Biochemist: The target is an ANTAR domain-containing protein from Mycolicibacterium, or possibly one domain of it: MRNDWNPARSDPVFEDAVARARTLHLAEGVLVGLRRCAPENAIAELVSVAGAAGLSTSAVARELVTLVSGAANQGVESAARTVVHEQWGGLIGQGTPVQADNT

Our starting binder is a nanobody, numbered sequentially along its chain: QVQLVESGGGLVQAGASLRLSCAASGSISGIEIIGPGWYRQAPGKQRELVAAIDAFDDSTNYADSVKGRFTISRDRAKNMVYLQMNSLKPEDTAVYYCNFIFLYGGVGFRSWGQGTQVTVSS

The predicted pose of the binder on its target:
């Protein structure tokens, strides 16, 4: 063991809950920046998009953060990834200044 | 600090049902509730997750040993969480703890109840 602490102090449920909440709030901030909207509108959009697609809000939030952070070369498809690309893919491209190769 | 109070435990025969309740009270200003759940600890064993609810979409997670028999639910307005336990077995004998996970200023915290004893006789 790396430490003398009790293995039962390892708490994946707690760590997962905190991580999901932080990811949701990161996605909220992403949408505030992309849409220049009030934070409550960003949360409402996340919830609405996830609900309409029958997906968890945390899954949609995680994929949005993943897409914006430049992890575009991941090989795993998911319903959440598809929804995020369809819903916000155009905004993410427009949110990055791209001057050189406009065709 | 949030206080959690469990109720509904007791001694029952195998095959019976029990419903556990947990009430959250205390100061909740600026605190986001992100994870209600139930845990249990049998004598000489480690505490284990029984059931949890995701705060944002209400999706549920159950230990394999209780799937199909136990149901977690919540009342958001009353800050209550419930555990309906059906088809109880002697193996379900444990102290059951309610737990809320909170987020305050970006930092996560747990709060635990005192526990309620569930004893299932064969």
């Amino acid at each position: 063991m790396r430490n003398d602490w009790n293995p039962a102090r390892s708490d994946p449920v707690f760590e997962d809950a905190v991580a999901r909440a932080r990811t949701l709030h990161l996605a909220e901030g992403v949408l505030v920046g992309l849409r220049r909207c009030a934070p409550e509108n960003a949360i409402a959009e996340l919830v609405s998009v996830a609900g309409a697609a029958g997906l968890s809000t945390s899954a949609v939030a995680r994929e949005l953060v993943t897409l914006v952070s430049g992890a575009a070369n991941q090989g795993v498809e998911s319903a959440a990834r598809t929804v995020v690309h369809e819903q916000w893919g155009g905004l993410i491209g427009q949110g990055t200044p791209v001057q050189a190769d406009n065709t | 600090q949030v206080q959690l109070v469990e109720s509904g435990g007791g001694l029952v025969q195998a095959g019976a049902s029990l419903r556990l309740s947990c009430a959250a009270s205390g100061s909740i200003s600026g605190i986001e509730i992100i994870g209600p759940g139930w845990y249990r600890q049998a004598p000489g064993k480690q505490r284990e997750l029984v059931a949890a609810i995701d705060a944002f979409d209400d999706s549920t997670n159950y230990a394999d040993s209780v799937k199909g028999r136990f149901t977690i639910s919540r009342d958001r307005a009353k800050n209550m969480v419930y555990l309906q336990m059906n088809s109880l077995k002697p193996e379900d004998t444990a102290v059951y703890y309610c737990n809320f996970i909170f987020l305050y200023g970006g930092v996560g915290f747990r709060s635990w109840g005192q526990g309620t004893q569930v004893t299932v006789s064969s």

Where does it sit?

Structural biologist: On a mostly helical surface, where the target's Val13, Phe14, Ala17, Val18, Ala21 and Leu24 form a nonpolar strip bordered by Asp11, Arg20, Arg22 and His25. All structures and binding outcomes here are computed, not measured. Each trial edits the best binder so far, called the reference.

Biochemist: The first trial combines F56I, I101W and R110F. What do the old residues touch?

Structural biologist: Phe56 in CDR2 lies against the target's Ala21 and Leu24. In CDR3, Ile101 meets target Phe14 and Ala17, while Arg110 touches Phe14 and forms a salt bridge with Asp11. The predicted effect is strongly negative, and no reliable pose emerges. Tryptophan may crowd the helix, but the edits cannot be judged separately.

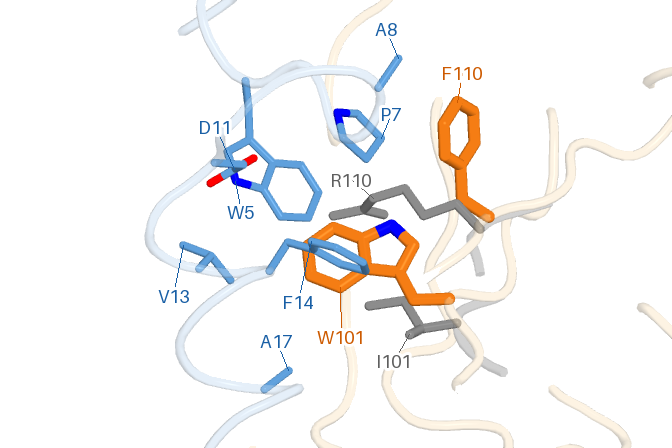
I101W and R110F near target Asp11, Phe14 and Ala17, with old side chains gray, new ones orange and target residues blue. These views use one predicted model apiece and draw its polar contacts as dashes; a bond that most other predictions lack is treated as absent in the text.

Biochemist: What about F109E, in CDR3?

Structural biologist: Phe109 only grazes the target's Phe14. The edit is expected to hurt. Glutamate keeps that marginal contact, so the contacts don't explain the loss.

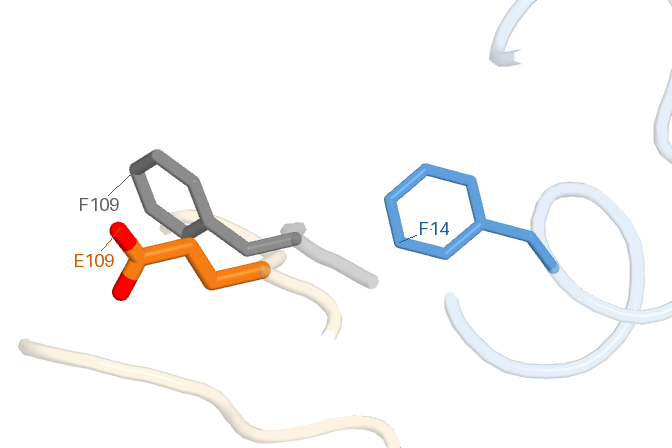
F109E beside target Phe14.

Biochemist: And E32Y, D54S and R110Q together?

Structural biologist: Glu32 in CDR1 hydrogen-bonds to target His25, Asp54 in CDR2 pairs with target Arg20, and Arg110 pairs with target Asp11. This variant is far less likely to bind, by the model, and its placement is uncertain. Removing so much charged pairing at once may leave little to orient it.

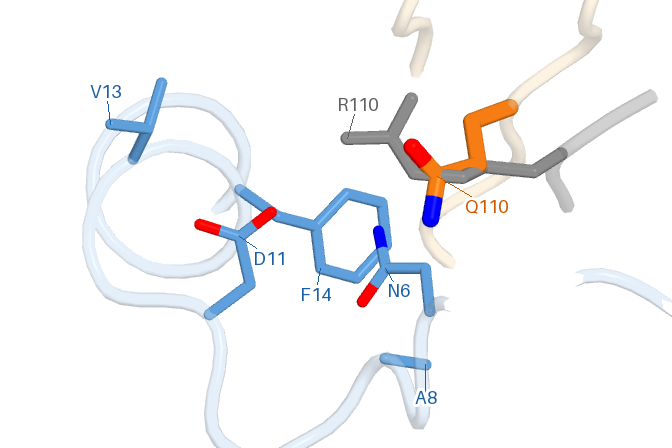
R110Q near target Asp11, Val13 and Phe14.

Biochemist: How do D57V, L103H and R110Y fare?

Structural biologist: Asp57 in CDR2 brushes target Ser56 and Thr57, Leu103 in CDR3 skims target Val18, Ala21 and His25, and Arg110 has its salt bridge. The set is predicted to be highly damaging. Without a dependable pose, I cannot single out a cause.

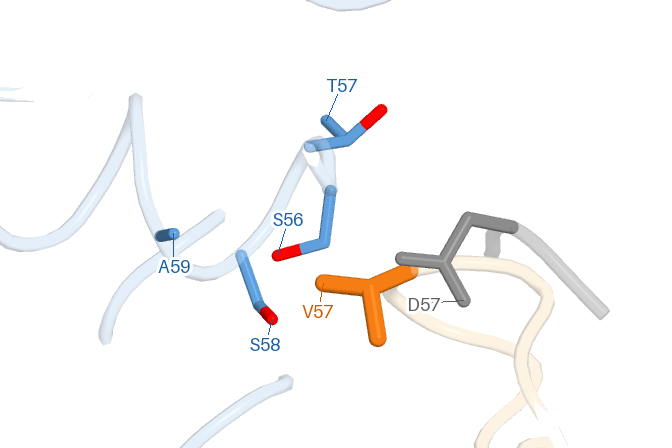
D57V overlaid on the reference pose, near target Ser56 and Thr57.

Biochemist: What does R110Q do alone?

Structural biologist: It replaces the arginine touching target Asp11 and Phe14, and is predicted to be beneficial, so it becomes the reference. Gln110 keeps the Phe14 contact without the salt bridge. The pose shifts, and binder Ile34 leaves target Ala17. An exposed salt bridge can be worth little, and a shorter, uncharged side chain may let the binder settle better.

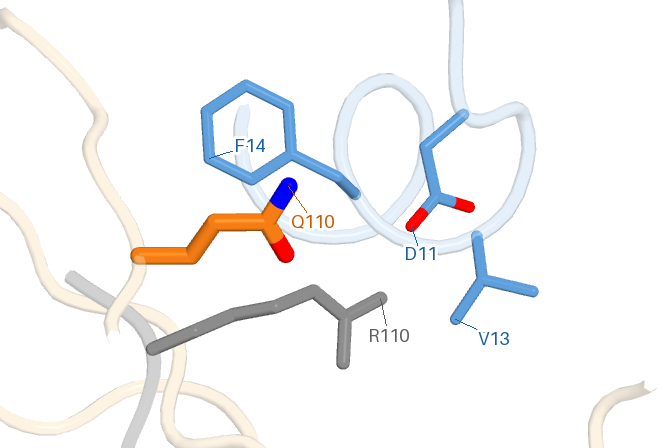
R110Q with target Asp11, Val13 and Phe14.

Biochemist: From there, what about D57K, G108S and F109N?

Structural biologist: Binder Asp57 now rests against target Thr57 and hydrogen-bonds to it. In CDR3, Gly108 lightly touches target Phe14, Val18 and Arg22, and Phe109 grazes Phe14. The predicted effect is sharply negative, with no trustworthy pose. Lysine cannot accept a hydrogen bond as aspartate does, though any of the edits could contribute.

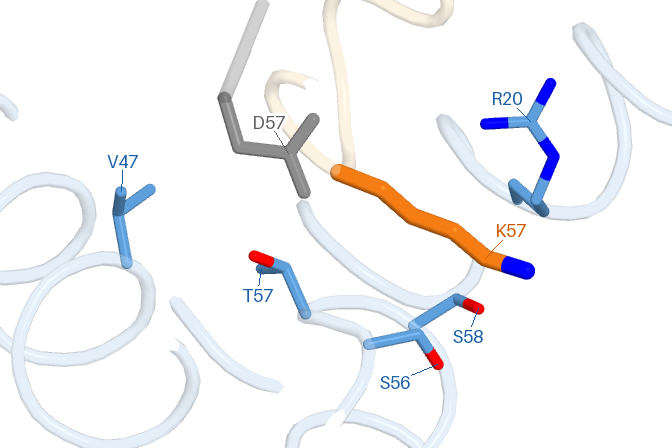
D57K overlaid on the reference pose, near target Arg20, Val47 and Thr57.

Biochemist: Take E32V, I34L and L103T.

Structural biologist: Glu32 touches and hydrogen-bonds to target His25, Ile34 in CDR1 sits against target Val18 and Ala21, and Leu103 skims all three. These edits are expected to hurt badly, and the complex is not reliably placed. Valine cannot make that hydrogen bond, and leucine branches differently from isoleucine, so either might matter.

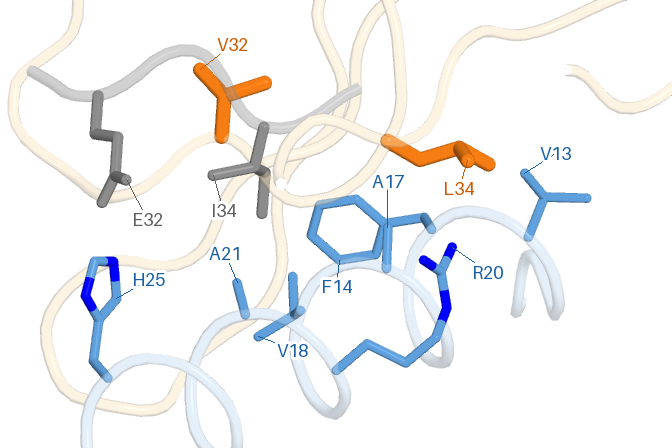
I34L and E32V overlaid on the reference pose, near target Val18, Ala21 and His25.

Biochemist: And G108P by itself?

Structural biologist: Gly108 has only its faint contacts with target Phe14, Val18 and Arg22. The edit is predicted to be deleterious. Proline nestles against Phe14 and Val18, but binder Gly106 loses its backbone hydrogen bond to Arg22, and binder Ile101 leaves target Ala17. In this setting, the added packing apparently fails to repay those losses.

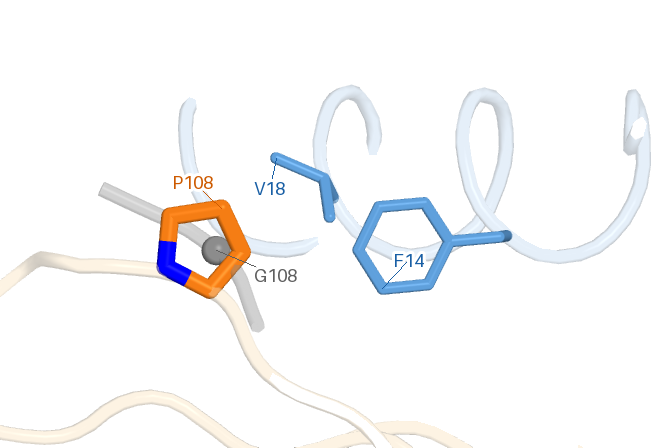
G108P beside target Phe14 and Val18.

Biochemist: What happens with F56Y?

Structural biologist: Phe56 covers target Ala21 and Leu24. Tyrosine is predicted to be neutral, so the reference stays. The ring keeps those contacts and its hydroxyl hydrogen-bonds to target His25, a gain perhaps offset by the cost of shedding water.

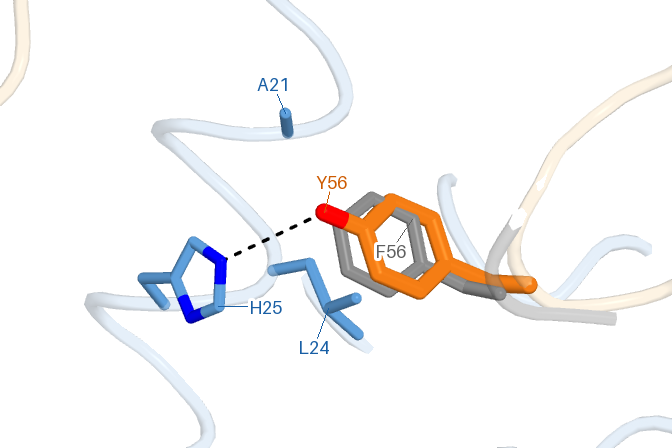
F56Y with target Ala21, Leu24 and His25.

Biochemist: How about I101F?

Structural biologist: Ile101 lies against target Phe14 and Ala17. The variant is less likely to bind, by the model. Phenylalanine keeps those contacts and reaches target Val13, while binder Ile34 regains Ala17. The contacts offer no explanation, although a rigid ring may fit less comfortably.

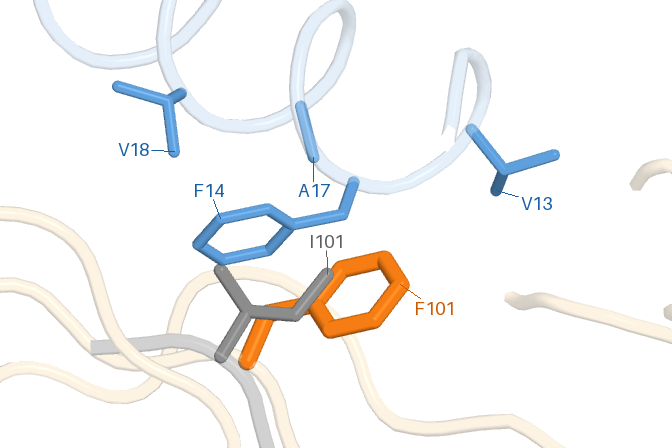
I101F among target Val13, Phe14, Ala17 and Val18.

Biochemist: And its CDR3 neighbor, with F102Y?

Structural biologist: Phe102 has no lasting contact with the target. The edit is predicted to be tolerated, without enough benefit to keep. Binder Ile34 regains target Ala17, but tyrosine also stays off the target, which probably explains why little changes.

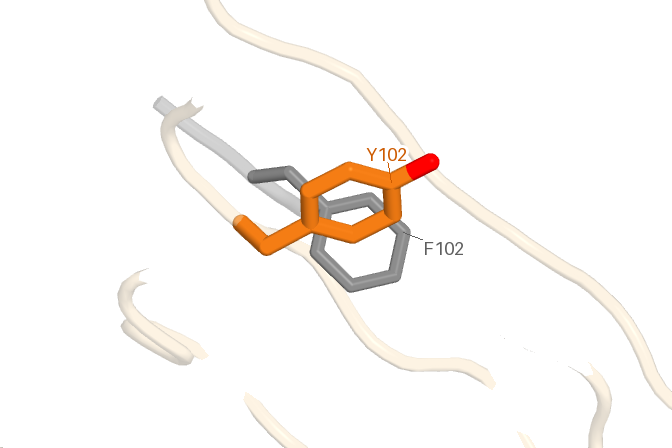
F102Y, with no target residue close enough to be drawn.

Biochemist: What does G108I do?

Structural biologist: It replaces the glycine skimming target Phe14, Val18 and Arg22, and the predicted effect is negative. The binder adopts a different pose, with Ile108 against target Ala17, Val18 and Ala21. That overlaps the patch binder Ile34 uses in the reference, so the branched side chain may force a poorer arrangement.

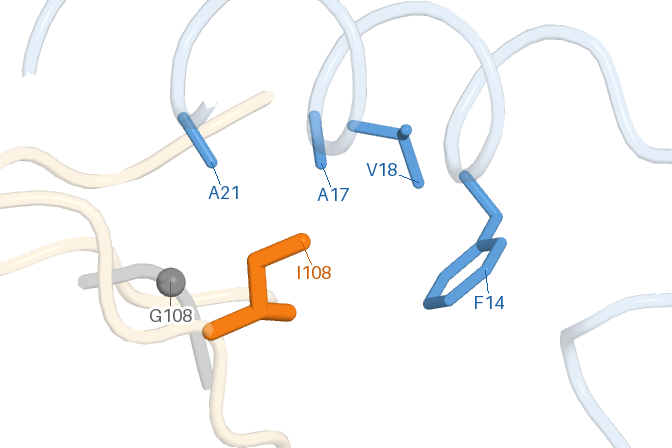
G108I near target Ala17, Val18 and Ala21, with the reference overlaid on the variant's pose.

Biochemist: Consider F56V, D57H and L103V.

Structural biologist: Phe56 covers target Ala21 and Leu24, binder Asp57 hydrogen-bonds to target Thr57, and Leu103 skims the helix. The combination is predicted to be severely deleterious and yields no credible pose. Losing the ring and the neighboring carboxylate could loosen CDR2's hold, but no edit is isolated.

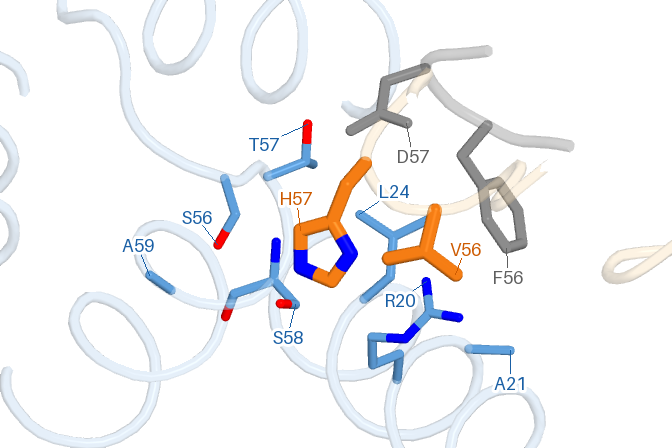
F56V and D57H overlaid on the reference pose, near target Ala21, Leu24 and Thr57.

Biochemist: What about I34N?

Structural biologist: Ile34 sits against target Val18 and Ala21. This single edit is expected to hurt greatly, leaving the pose unresolved. Asparagine is similar in size but polar, and that nonpolar patch probably offers its amide nothing to replace water.

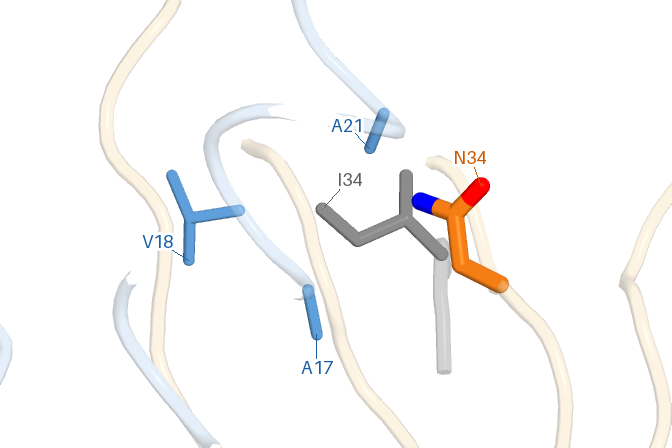
I34N near target Ala17, Val18 and Ala21.

Biochemist: How do G35Q, G108P and F109E do together?

Structural biologist: Gly35 in CDR1 has no persistent target contact, while Gly108 and Phe109 lightly touch the region around target Phe14. The set is predicted to be advantageous, and all three edits enter the reference. Gln35 lies against target Ala17 and hydrogen-bonds to Arg20, and binder Ile34 regains Ala17. Pro108 meets target Phe14 and Val18, Glu109 grazes Phe14, and binder Gly106 again loses its bond to target Arg22. Since G108P and F109E are each predicted to hurt alone, glutamine is a tempting explanation, but it is never tried alone and the edits may cooperate.

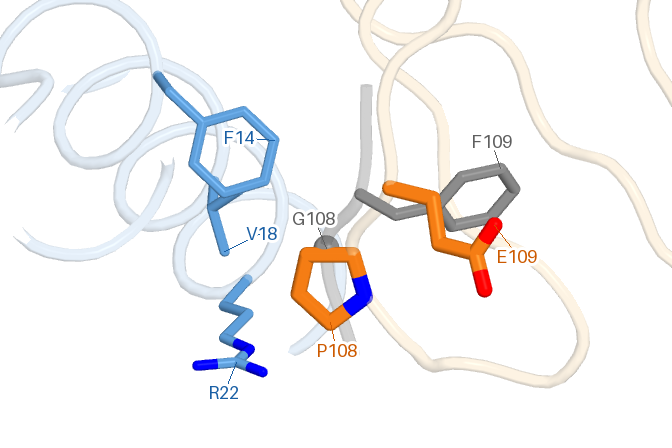
G108P and F109E near target Phe14, Val18 and Arg22.

Biochemist: What about P36M, F56Y and Q110D?

Structural biologist: Pro36 in CDR1 makes no regular target contact, Phe56 covers target Ala21 and Leu24, and Gln110 touches target Phe14. The predicted effect is positive, making this the reference. Met36 stays off the target, Tyr56 adds its hydrogen bond to target His25, and Asp110 keeps Phe14 while forming a salt bridge with target Arg2. Binder Ile101 loses target Ala17. The added polar pairings plausibly help, though F56Y alone is predicted to be neutral in an earlier reference, and methionine could affect loop shape.

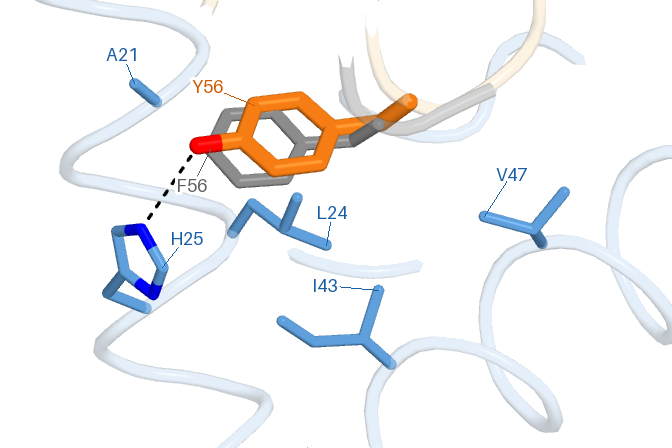
F56Y near target Ala21, Leu24 and His25.

Biochemist: And D57L?

Structural biologist: Binder Asp57 rests against target Val47 and Thr57, hydrogen-bonding to the latter. The edit is predicted to be very damaging. Leucine touches target Leu24 and Thr57, and binder Tyr56 leans against target His25, but the Thr57 hydrogen bond and Val47 contact disappear. Nonpolar packing seems a poor substitute for the carboxylate, consistent with the mixed trials that replace it.

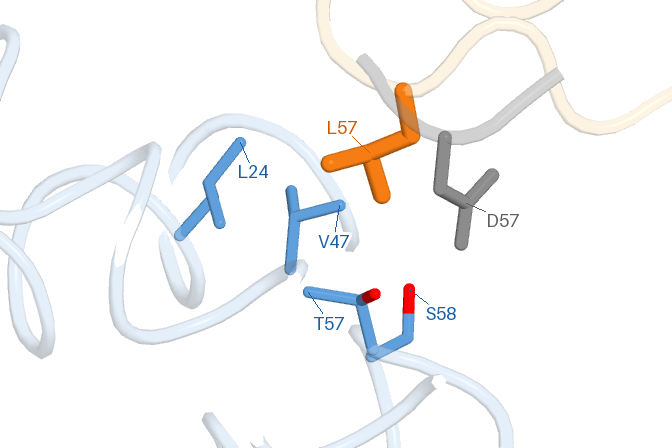
D57L among target Leu24, Val47 and Thr57.

Biochemist: How do I34W, I101M and E109W fare?

Structural biologist: Ile34 covers target Ala17, Val18 and Ala21, Ile101 touches target Phe14, and Glu109 brushes target Met1 and Phe14. The model makes binding much less likely and settles on no convincing pose. Tryptophan may be too bulky for Ile34's place, but the other edits cloud that inference.

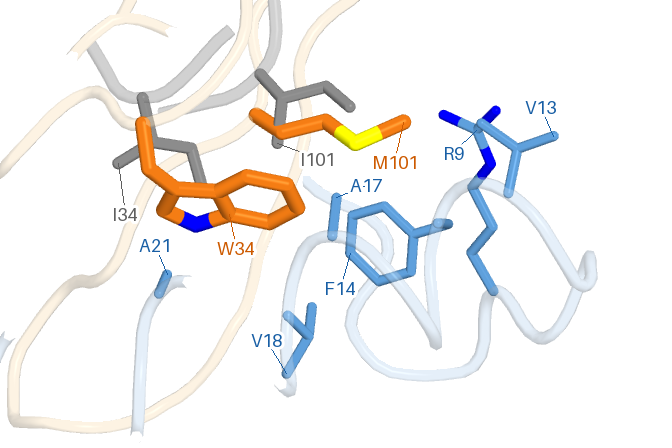
I34W and I101M near target Phe14, Ala17, Val18 and Ala21.

Biochemist: What about D54L, L103N and Y104L?

Structural biologist: Asp54 forms a salt bridge with target Arg20. In CDR3, Leu103 grazes target His25 and Tyr104 has no stable target contact. The predicted effect is strongly negative. Leu54 merely brushes Arg20, Asn103 still grazes His25, and Leu104 stays clear. The pose shifts: binder Glu32 gains packing with His25, but binder Ile34, Pro108 and Asp110 lose their respective links to target Val18, Phe14 and Arg2. Losing Asp54's charge may trigger this, though that edit is not isolated.

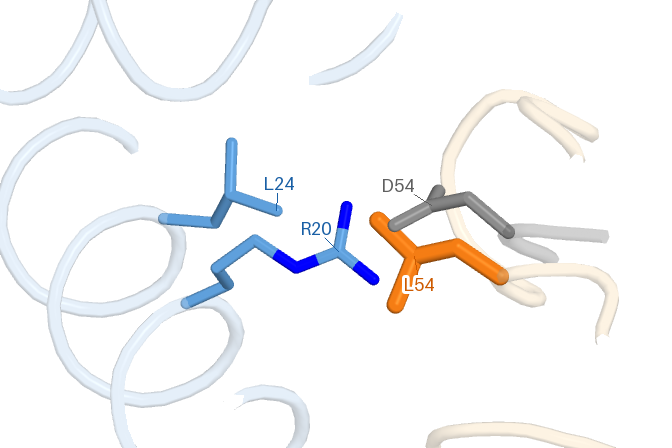
D54L beside target Arg20 and Leu24.

Biochemist: Which design comes out best overall?

Structural biologist: The reference carrying G35Q, P36M, F56Y, G108P, F109E and R110D, the last by way of glutamine. It is far more likely to bind than the start, by the model, and its interface is confidently predicted. Its sequence is: QVQLVESGGGLVQAGASLRLSCAASGSISGIEIIQMGWYRQAPGKQRELVAAIDAYDDSTNYADSVKGRFTISRDRAKNMVYLQMNSLKPEDTAVYYCNFIFLYGGVPEDSWGQGTQVTVSS

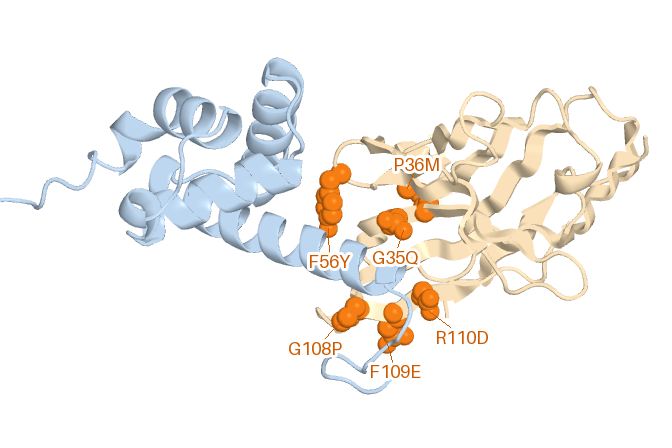
The final complex, with the target pale blue, the binder pale orange and side chains that differ from the start as orange spheres.

Biochemist: So what does this target want from a binder?

Structural biologist: The predictions favor a closely fitted nonpolar center. Binder Ile34 covers target Ala17, Val18 and Ala21, Ile101 and Pro108 meet target Phe14, and framework Leu49 meets target Val13. Binder position 56 suits phenylalanine or tyrosine over target Ala21 and Leu24.

Around that center, they favor polar partners. Binder Asp54 and Gln35 engage target Arg20, Glu32 and Tyr56 engage target His25, Asp57 engages target Thr57, and framework Tyr39 engages target Asp11. Binder position 110 does better with glutamine than arginine, and the best design has aspartate there, facing target Arg2. Single edits support Ile34, Asp57 and Ile101 most directly.

The predictions disfavor a polar amide at binder position 34, leucine at 57, phenylalanine at 101 and isoleucine at 108. Pro108 and Glu109 are favored only in combination, alongside Gln35, so an edit needs judging in its context, and extra contacts alone do not promise better predicted binding.